# Designing a nanobody against a bacterial DUF1353 protein

The target, a bacterial DUF1353 domain-containing protein: MIKYKQRRSYKYNLHSELVYDTGLSVKAPIANSFLEISAGGRLVIKPGYAWDGPSSPAIDSKNFMQGSLIHDALYQLMREEVLPQSARKRADEILKEVCLQDGMSSFRAWYVYQGVRLGGANSAKPDLLSAP

The starting nanobody, numbered sequentially along its chain: QVQLVESGGGLVQAGGSLRLSCAASGYTLSTYVPGWFRQAPGKEREGVAAMNVLFGATLYADSVKGRFTISRDKGKNTVYLQMDSLKPEDTATYYCAAAPYRPRSSLEYHWGQGTQVTVSS

The two are predicted to dock like this:
């Protein structure tokens, strides 16, 4: 379970560090202000990391918070080209696995997984840079 | 703006059938996963049926397998739930849902207002 603060906006910030073993292979381990990942795929998400949680809080939000945090972090690493785009499927599987571990029903976790498989590809791509 | 409107609920005797419809606007079905959820009084909302039309995947709750069928209308943004062999325990408010999850933004799950299904013994 992670600890977090809800702000007036719908974004959240991580209060305590989270560590997750992703099983991904990483050529160049990296650490930045909020995210570290080792060559063996050990992900560290540091306090202050911001992410958007679920939009429908009434029935599934607690079971989705940790999974969405890890998923957002992995997608950021793909956008920063630390992870290849091929890591997206594993990141989506991790979302489903963590949600199940946190008590989400198998139906809901499947539904969430299908949603990110269908709609997540553009969220993992690097931001376009403007250049002459 | 995404809007979902359910219809087709009502009162039916046990063993009967109902067909729920969900009319969707503001999106195309190829970018969302349609689903049906239900909530009985005093219980948490639970998944009933869902389909991913691009991957051909469907899922049903164990309690409705063989009795309920999710489908969609080709060429329309309409999703159906055919409910056969209804039991009193199927009594609930049924919600249409459409979701993709988009990381780094609000999760864009959309819900209809719900339609009541009451199954009398």

Nothing here was measured: every structure and every effect on binding is a model's prediction.

## The middle of CDR3

Round 1 puts Ser106Arg into CDR3, and predicted affinity is essentially unchanged. The serine only grazes the target's Asp52, and the arginine brushes Asp52, Gly53 and Ser55 just as lightly. No salt bridge forms despite the nearby acid, and the starting design remains the incumbent.

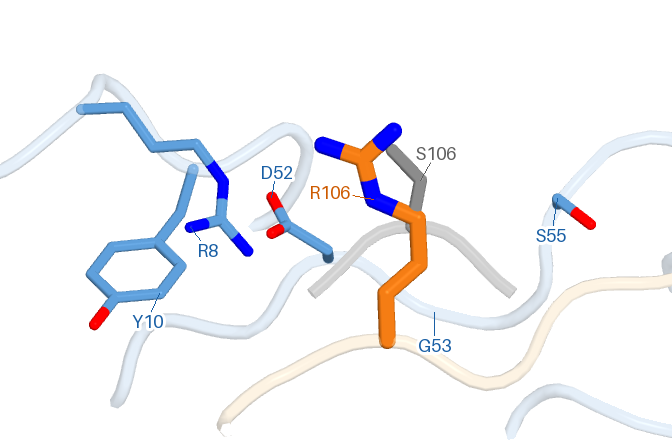
Ser106Arg near the target's Asp52, Gly53 and Ser55, with the old side chain gray, the new one orange and target residues blue. Here and below, any dashes link polar atoms that lie close in one sampled model; the discussion ignores those that don't recur across predictions.

With Pro103Asn, in round 2, predicted affinity rises. Either residue merely skims the target's Ser123, but the neighbors shift. The binder's Pro100 gains a backbone hydrogen bond with Val116, Arg102 settles against Ser123, and Leu107 reaches Ser68. Meanwhile, its Phe55 and Arg104 stop leaning on the target's Arg117 and Arg79, respectively. Removing proline's rigid ring may let the loop seat itself better. Asn103 is carried forward in the new incumbent.

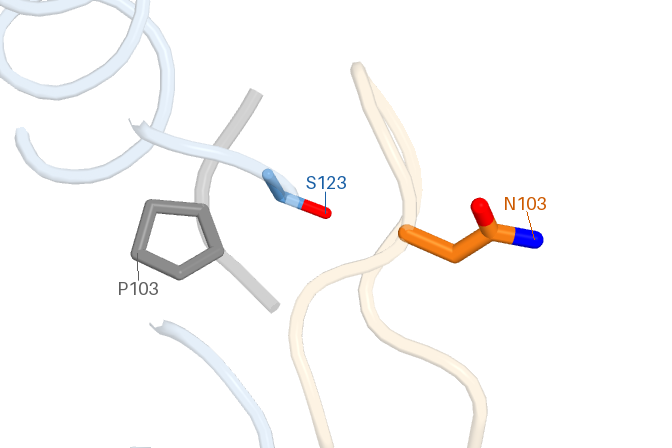
Pro103Asn beside the target's Ser123, with the old binder overlaid on the new pose.

Round 3 tries Arg102Thr, which ranks worse. The arginine forms a salt bridge with the target's Asp72, hydrogen bonds to His71 and the backbone of Ser68, and lies against Tyr75 and Ser123. Threonine, short and uncharged, keeps no lasting contact with the target, so Arg102 stays.

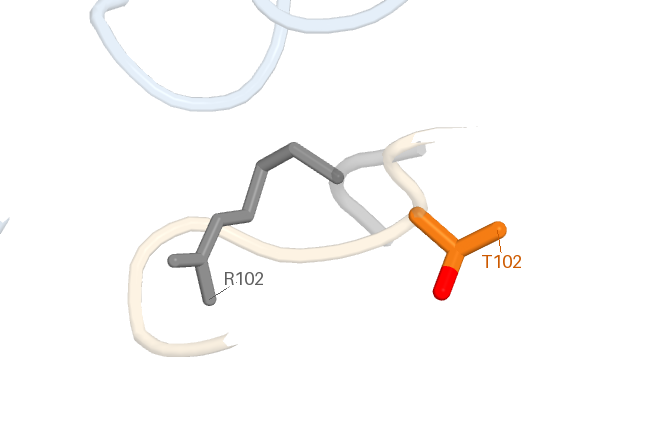
Arg102Thr, with the old binder overlaid on the new pose and no target residue close enough to draw.

## Around the target's Tyr111 and Phe64

In round 4, Gly35Thr in CDR1 is predicted to impair binding severely. The glycine's backbone hydrogen bonds to the target's Tyr111, while the threonine variant cannot be placed reliably on the target. A branched side chain plausibly takes up room that the tyrosine needs.

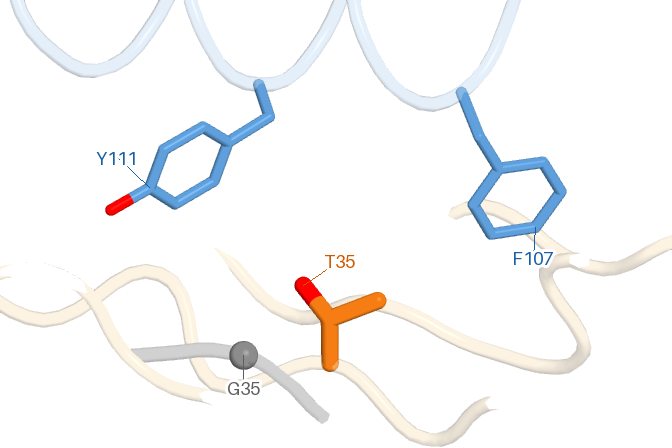
Gly35Thr beside the target's Phe107 and Tyr111.

Predicted affinity falls with round 5's Leu107Gln, in CDR3. Leucine rests against the target's Phe64, Ser68 and Leu95, while its backbone pairs with Gly53 and Ser55. Glutamine keeps only Ser55 and Phe64, and the binder's Gly35 and Ala97 also lose contacts with Tyr111. A polar amide seems a poor match for this largely greasy spot.

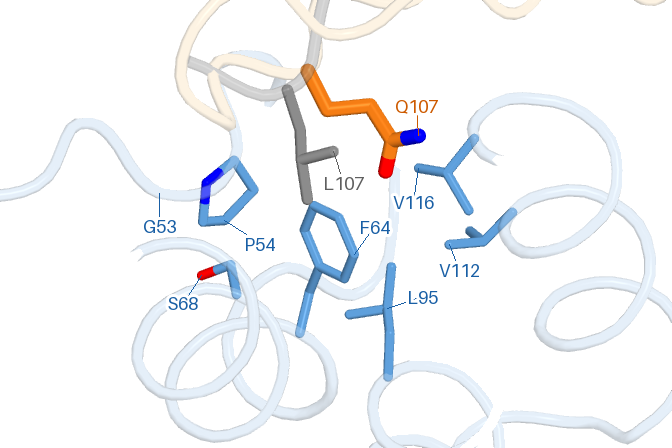
Leu107Gln among the target's Gly53, Phe64, Ser68 and Leu95.

Round 6 brings Tyr109Lys, also in CDR3, and the design scores far below the incumbent. Tyrosine lies against the target's Tyr111 and makes a backbone hydrogen bond to Ser55. With lysine, the model finds no convincing arrangement, perhaps because a flexible, charged chain cannot stand in for a broad ring.

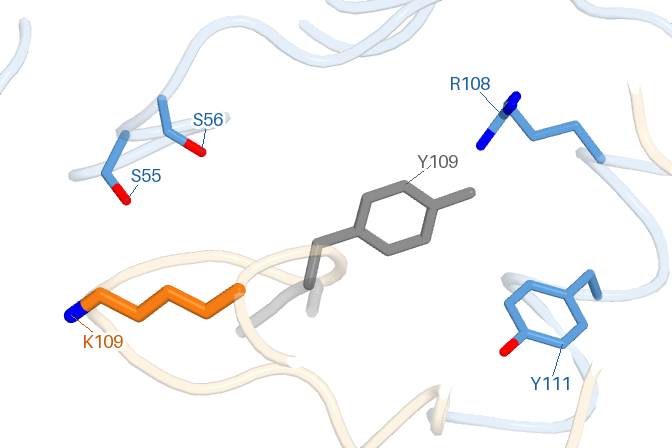
Tyr109Lys near the target's Ser55, Arg108 and Tyr111.

## CDR2 and the target's Phe107 and Trp110

Leu59Pro, round 7's substitution, ranks far worse. This CDR2 leucine covers the target's Phe107 and Trp110, a natural pairing of hydrocarbon with aromatic rings. The proline variant has no dependable binding mode. Lost hydrophobic contact could be responsible, as could proline distorting the backbone.

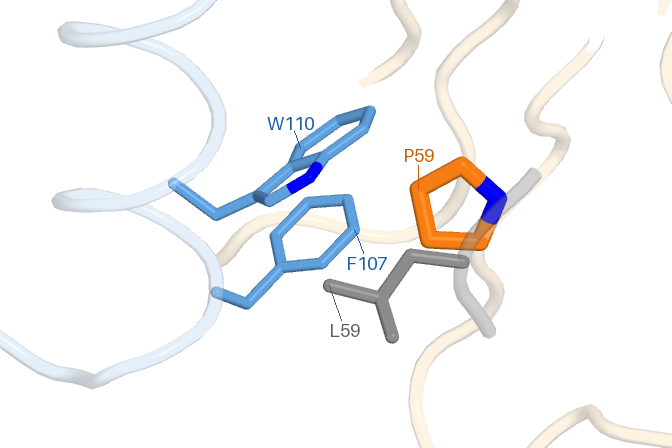
Leu59Pro next to the target's Phe107 and Trp110.

## CDR3 along the target's helices

Round 8 tests Arg102Gly, and predicted affinity falls steeply. Glycine has no side chain to reach the target's Ser68, His71 or Asp72, and the complex can no longer be modelled with confidence. Added loop flexibility may compound the loss.

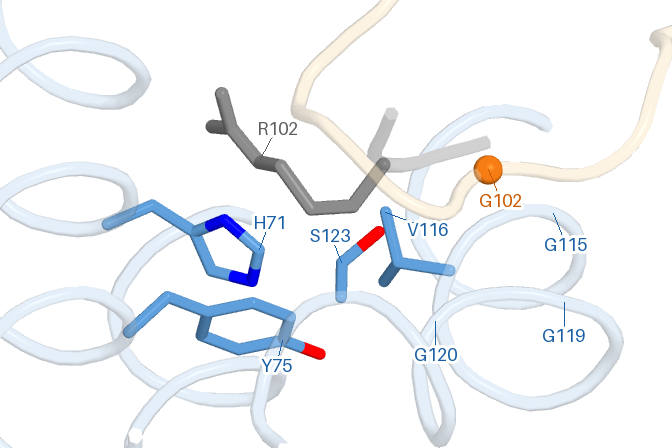
Arg102Gly near the target's His71, Tyr75 and Ser123.

In round 9, Ala99Val decreases predicted affinity. Alanine both touches the target's Tyr111 and hydrogen bonds to it through the backbone, whereas valine keeps only the touch. The binder's Gly35 and Ala97 also lose contacts with Tyr111, and Pro100 leaves Val112. Branching right next to the backbone may be awkward here.

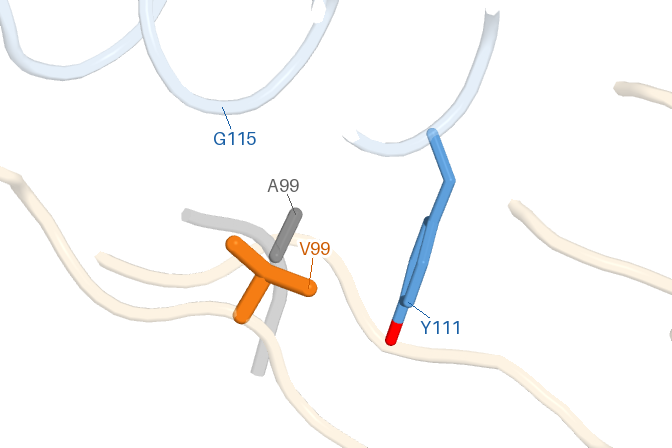
Ala99Val beside the target's Tyr111 and Gly115.

Arg102Leu, in round 10, is predicted to impair binding heavily, and no trustworthy pose emerges. Leucine offers bulk but cannot pair with the target's Asp72 or hydrogen bond to His71. Taken with threonine and glycine, this suggests that the site needs arginine's long reach and charged tip.

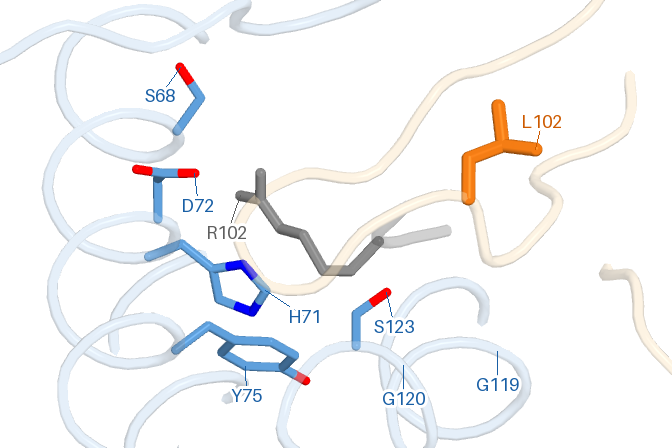
Arg102Leu overlaid on the earlier design's pose, near the target's Ser68, His71, Asp72 and Tyr75.

Round 11's Ala99Leu scores about level with the incumbent. Leucine retains the backbone hydrogen bond to the target's Tyr111 and adds contact with Val112. The binder's Phe55 picks up Arg117, and its Tyr101 picks up Val116 and Gly120. These gains may offset losses at the binder's Gly35, Ala97 and Pro100, the same ones seen with valine. Size alone is apparently no obstacle, but Ala99 is kept.

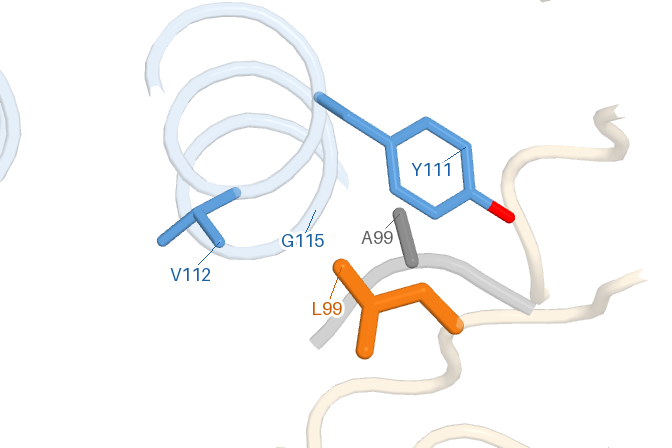
Ala99Leu beside the target's Tyr111, Val112 and Gly115.

With Ala97Leu at the base of CDR3, round 12 ranks worse. Leucine preserves alanine's contacts with the target's Tyr111, but the binder's Gly35 and Tyr109 lose theirs, and Pro100 loses its backbone bond to Val116. The extra bulk probably nudges the surrounding residues out of place.

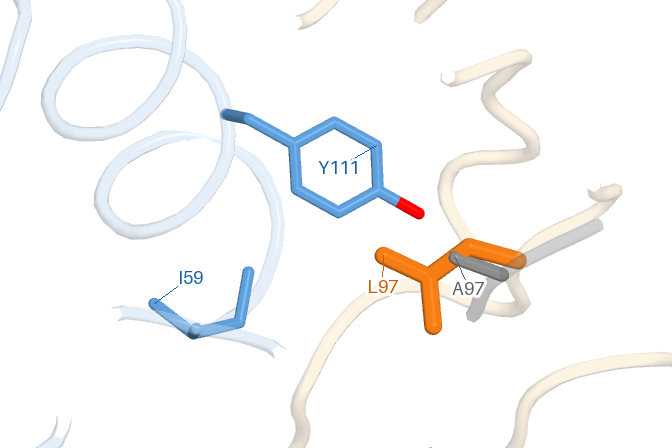
Ala97Leu between the target's Ile59 and Tyr111.

Predicted affinity decreases in round 13, with Tyr109Asp. The nanobody adopts a different pose, in which aspartate hydrogen bonds to the target's Ser105 in place of tyrosine's contacts with Ser55 and Tyr111. Since both charges do poorly here, losing the large, neutral ring is the likelier common cause.

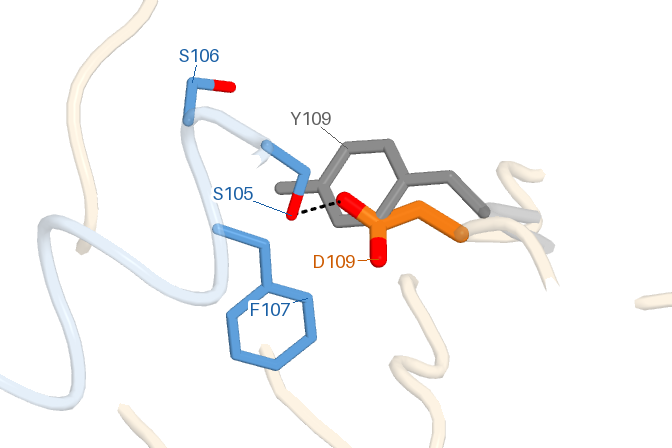
Tyr109Asp near the target's Ser105, Ser106 and Phe107, with the old binder overlaid on the new pose.

## The target's helix from Gln114 to Gly119

Round 14 makes Val33Thr in CDR1, and the result scores below the incumbent. Valine touches the target's Tyr111, Gln114 and Leu118. Threonine has nearly the same shape and keeps the backbone bond to Tyr111, but gives up Leu118, which the binder's Asn52 now contacts. A methyl group seems to suit this surface better than a hydroxyl.

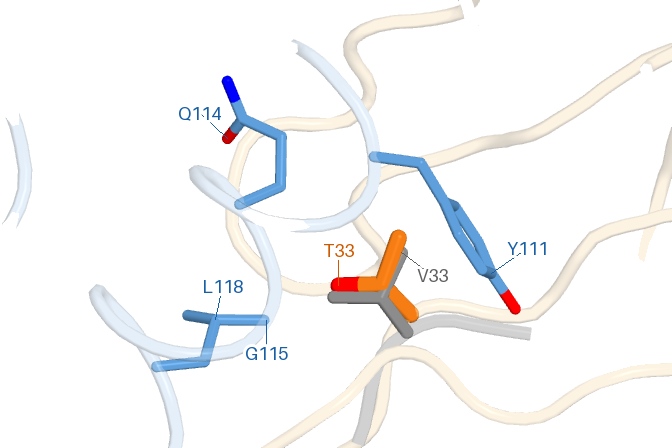
Val33Thr among the target's Tyr111, Gln114 and Leu118.

In round 15, Tyr101Gln in CDR3 raises predicted affinity sharply. Both residues sit against the target's Gly119, and the only other change is that the binder's Tyr109 loses contact with Tyr111. The contacts do not explain the gain, though a slim, flexible side chain may fit the helix more easily than a ring. This design becomes the incumbent.

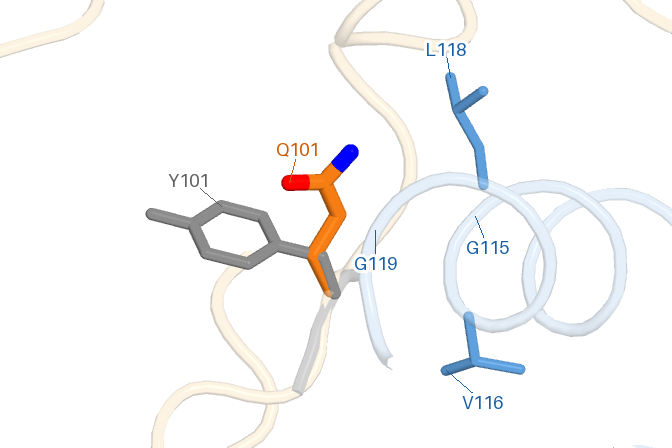
Tyr101Gln beside the target's Gly115, Leu118 and Gly119.

Round 16 follows with Gln101Trp, and predicted affinity falls a long way. Tryptophan also rests on the target's Gly119, and the binder's Tyr109 regains Tyr111, so again the contacts offer little explanation. Both aromatic residues trail glutamine, which hints that bulky rings are unwelcome here. Gln101 stays.

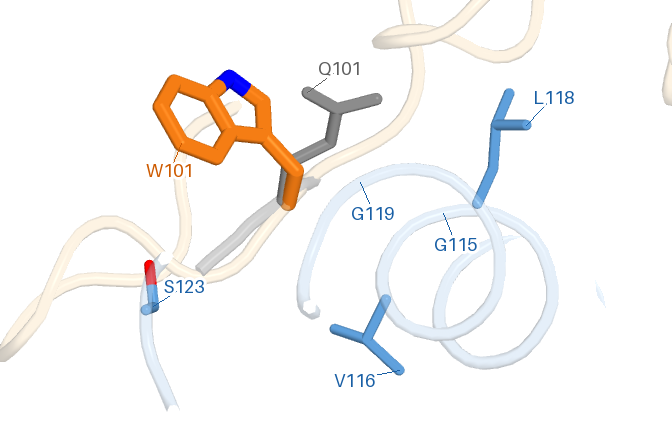
Gln101Trp near the target's Gly115, Gly119 and Ser123.

## The whole interface

The best design carries Pro103Asn + Tyr101Gln and ranks far better than the start, with moderate confidence in its predicted interface.

Its sequence: QVQLVESGGGLVQAGGSLRLSCAASGYTLSTYVPGWFRQAPGKEREGVAAMNVLFGATLYADSVKGRFTISRDKGKNTVYLQMDSLKPEDTATYYCAAAPQRNRSSLEYHWGQGTQVTVSS

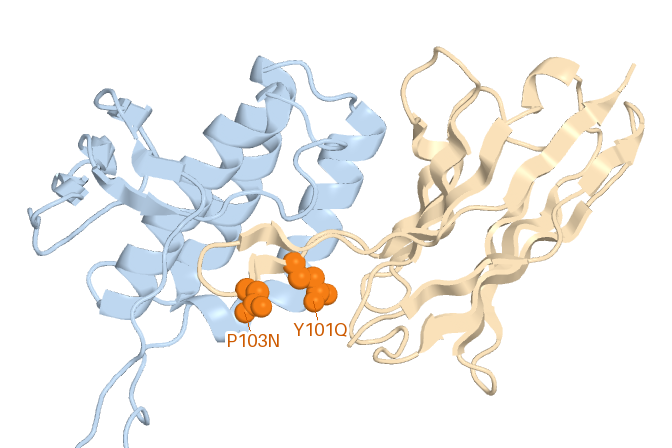
The final complex, with the target pale blue, the binder pale orange and the side chains that differ from the start as orange spheres.

The predictions favor a binder that wraps closely around the target's Tyr111, with backbone hydrogen bonds from positions 33, 35, 97 and 99. Gly35 and Ala97 are best left small, while position 99 accepts alanine or leucine more readily than valine. Hydrophobic side chains are preferred at Val33, facing the target's Leu118; at Leu59, facing Phe107 and Trp110; and at Leu107, facing Phe64 and Leu95.

In CDR3, the model favors Arg102 for its salt bridge to the target's Asp72 and the surrounding hydrogen bonds. It also favors Tyr109, which in the final design lies against the target's Asp60 and Phe64. Glutamine is preferred at 101 and asparagine at 103, although neither makes a new contact of its own, and arginine at 106 brings no predicted benefit.

The changes to avoid, by these predictions, are replacing Arg102, crowding positions 35 and 97, making 33 or 107 polar, and placing proline at 59, a charge at 109 or a bulky ring at 101.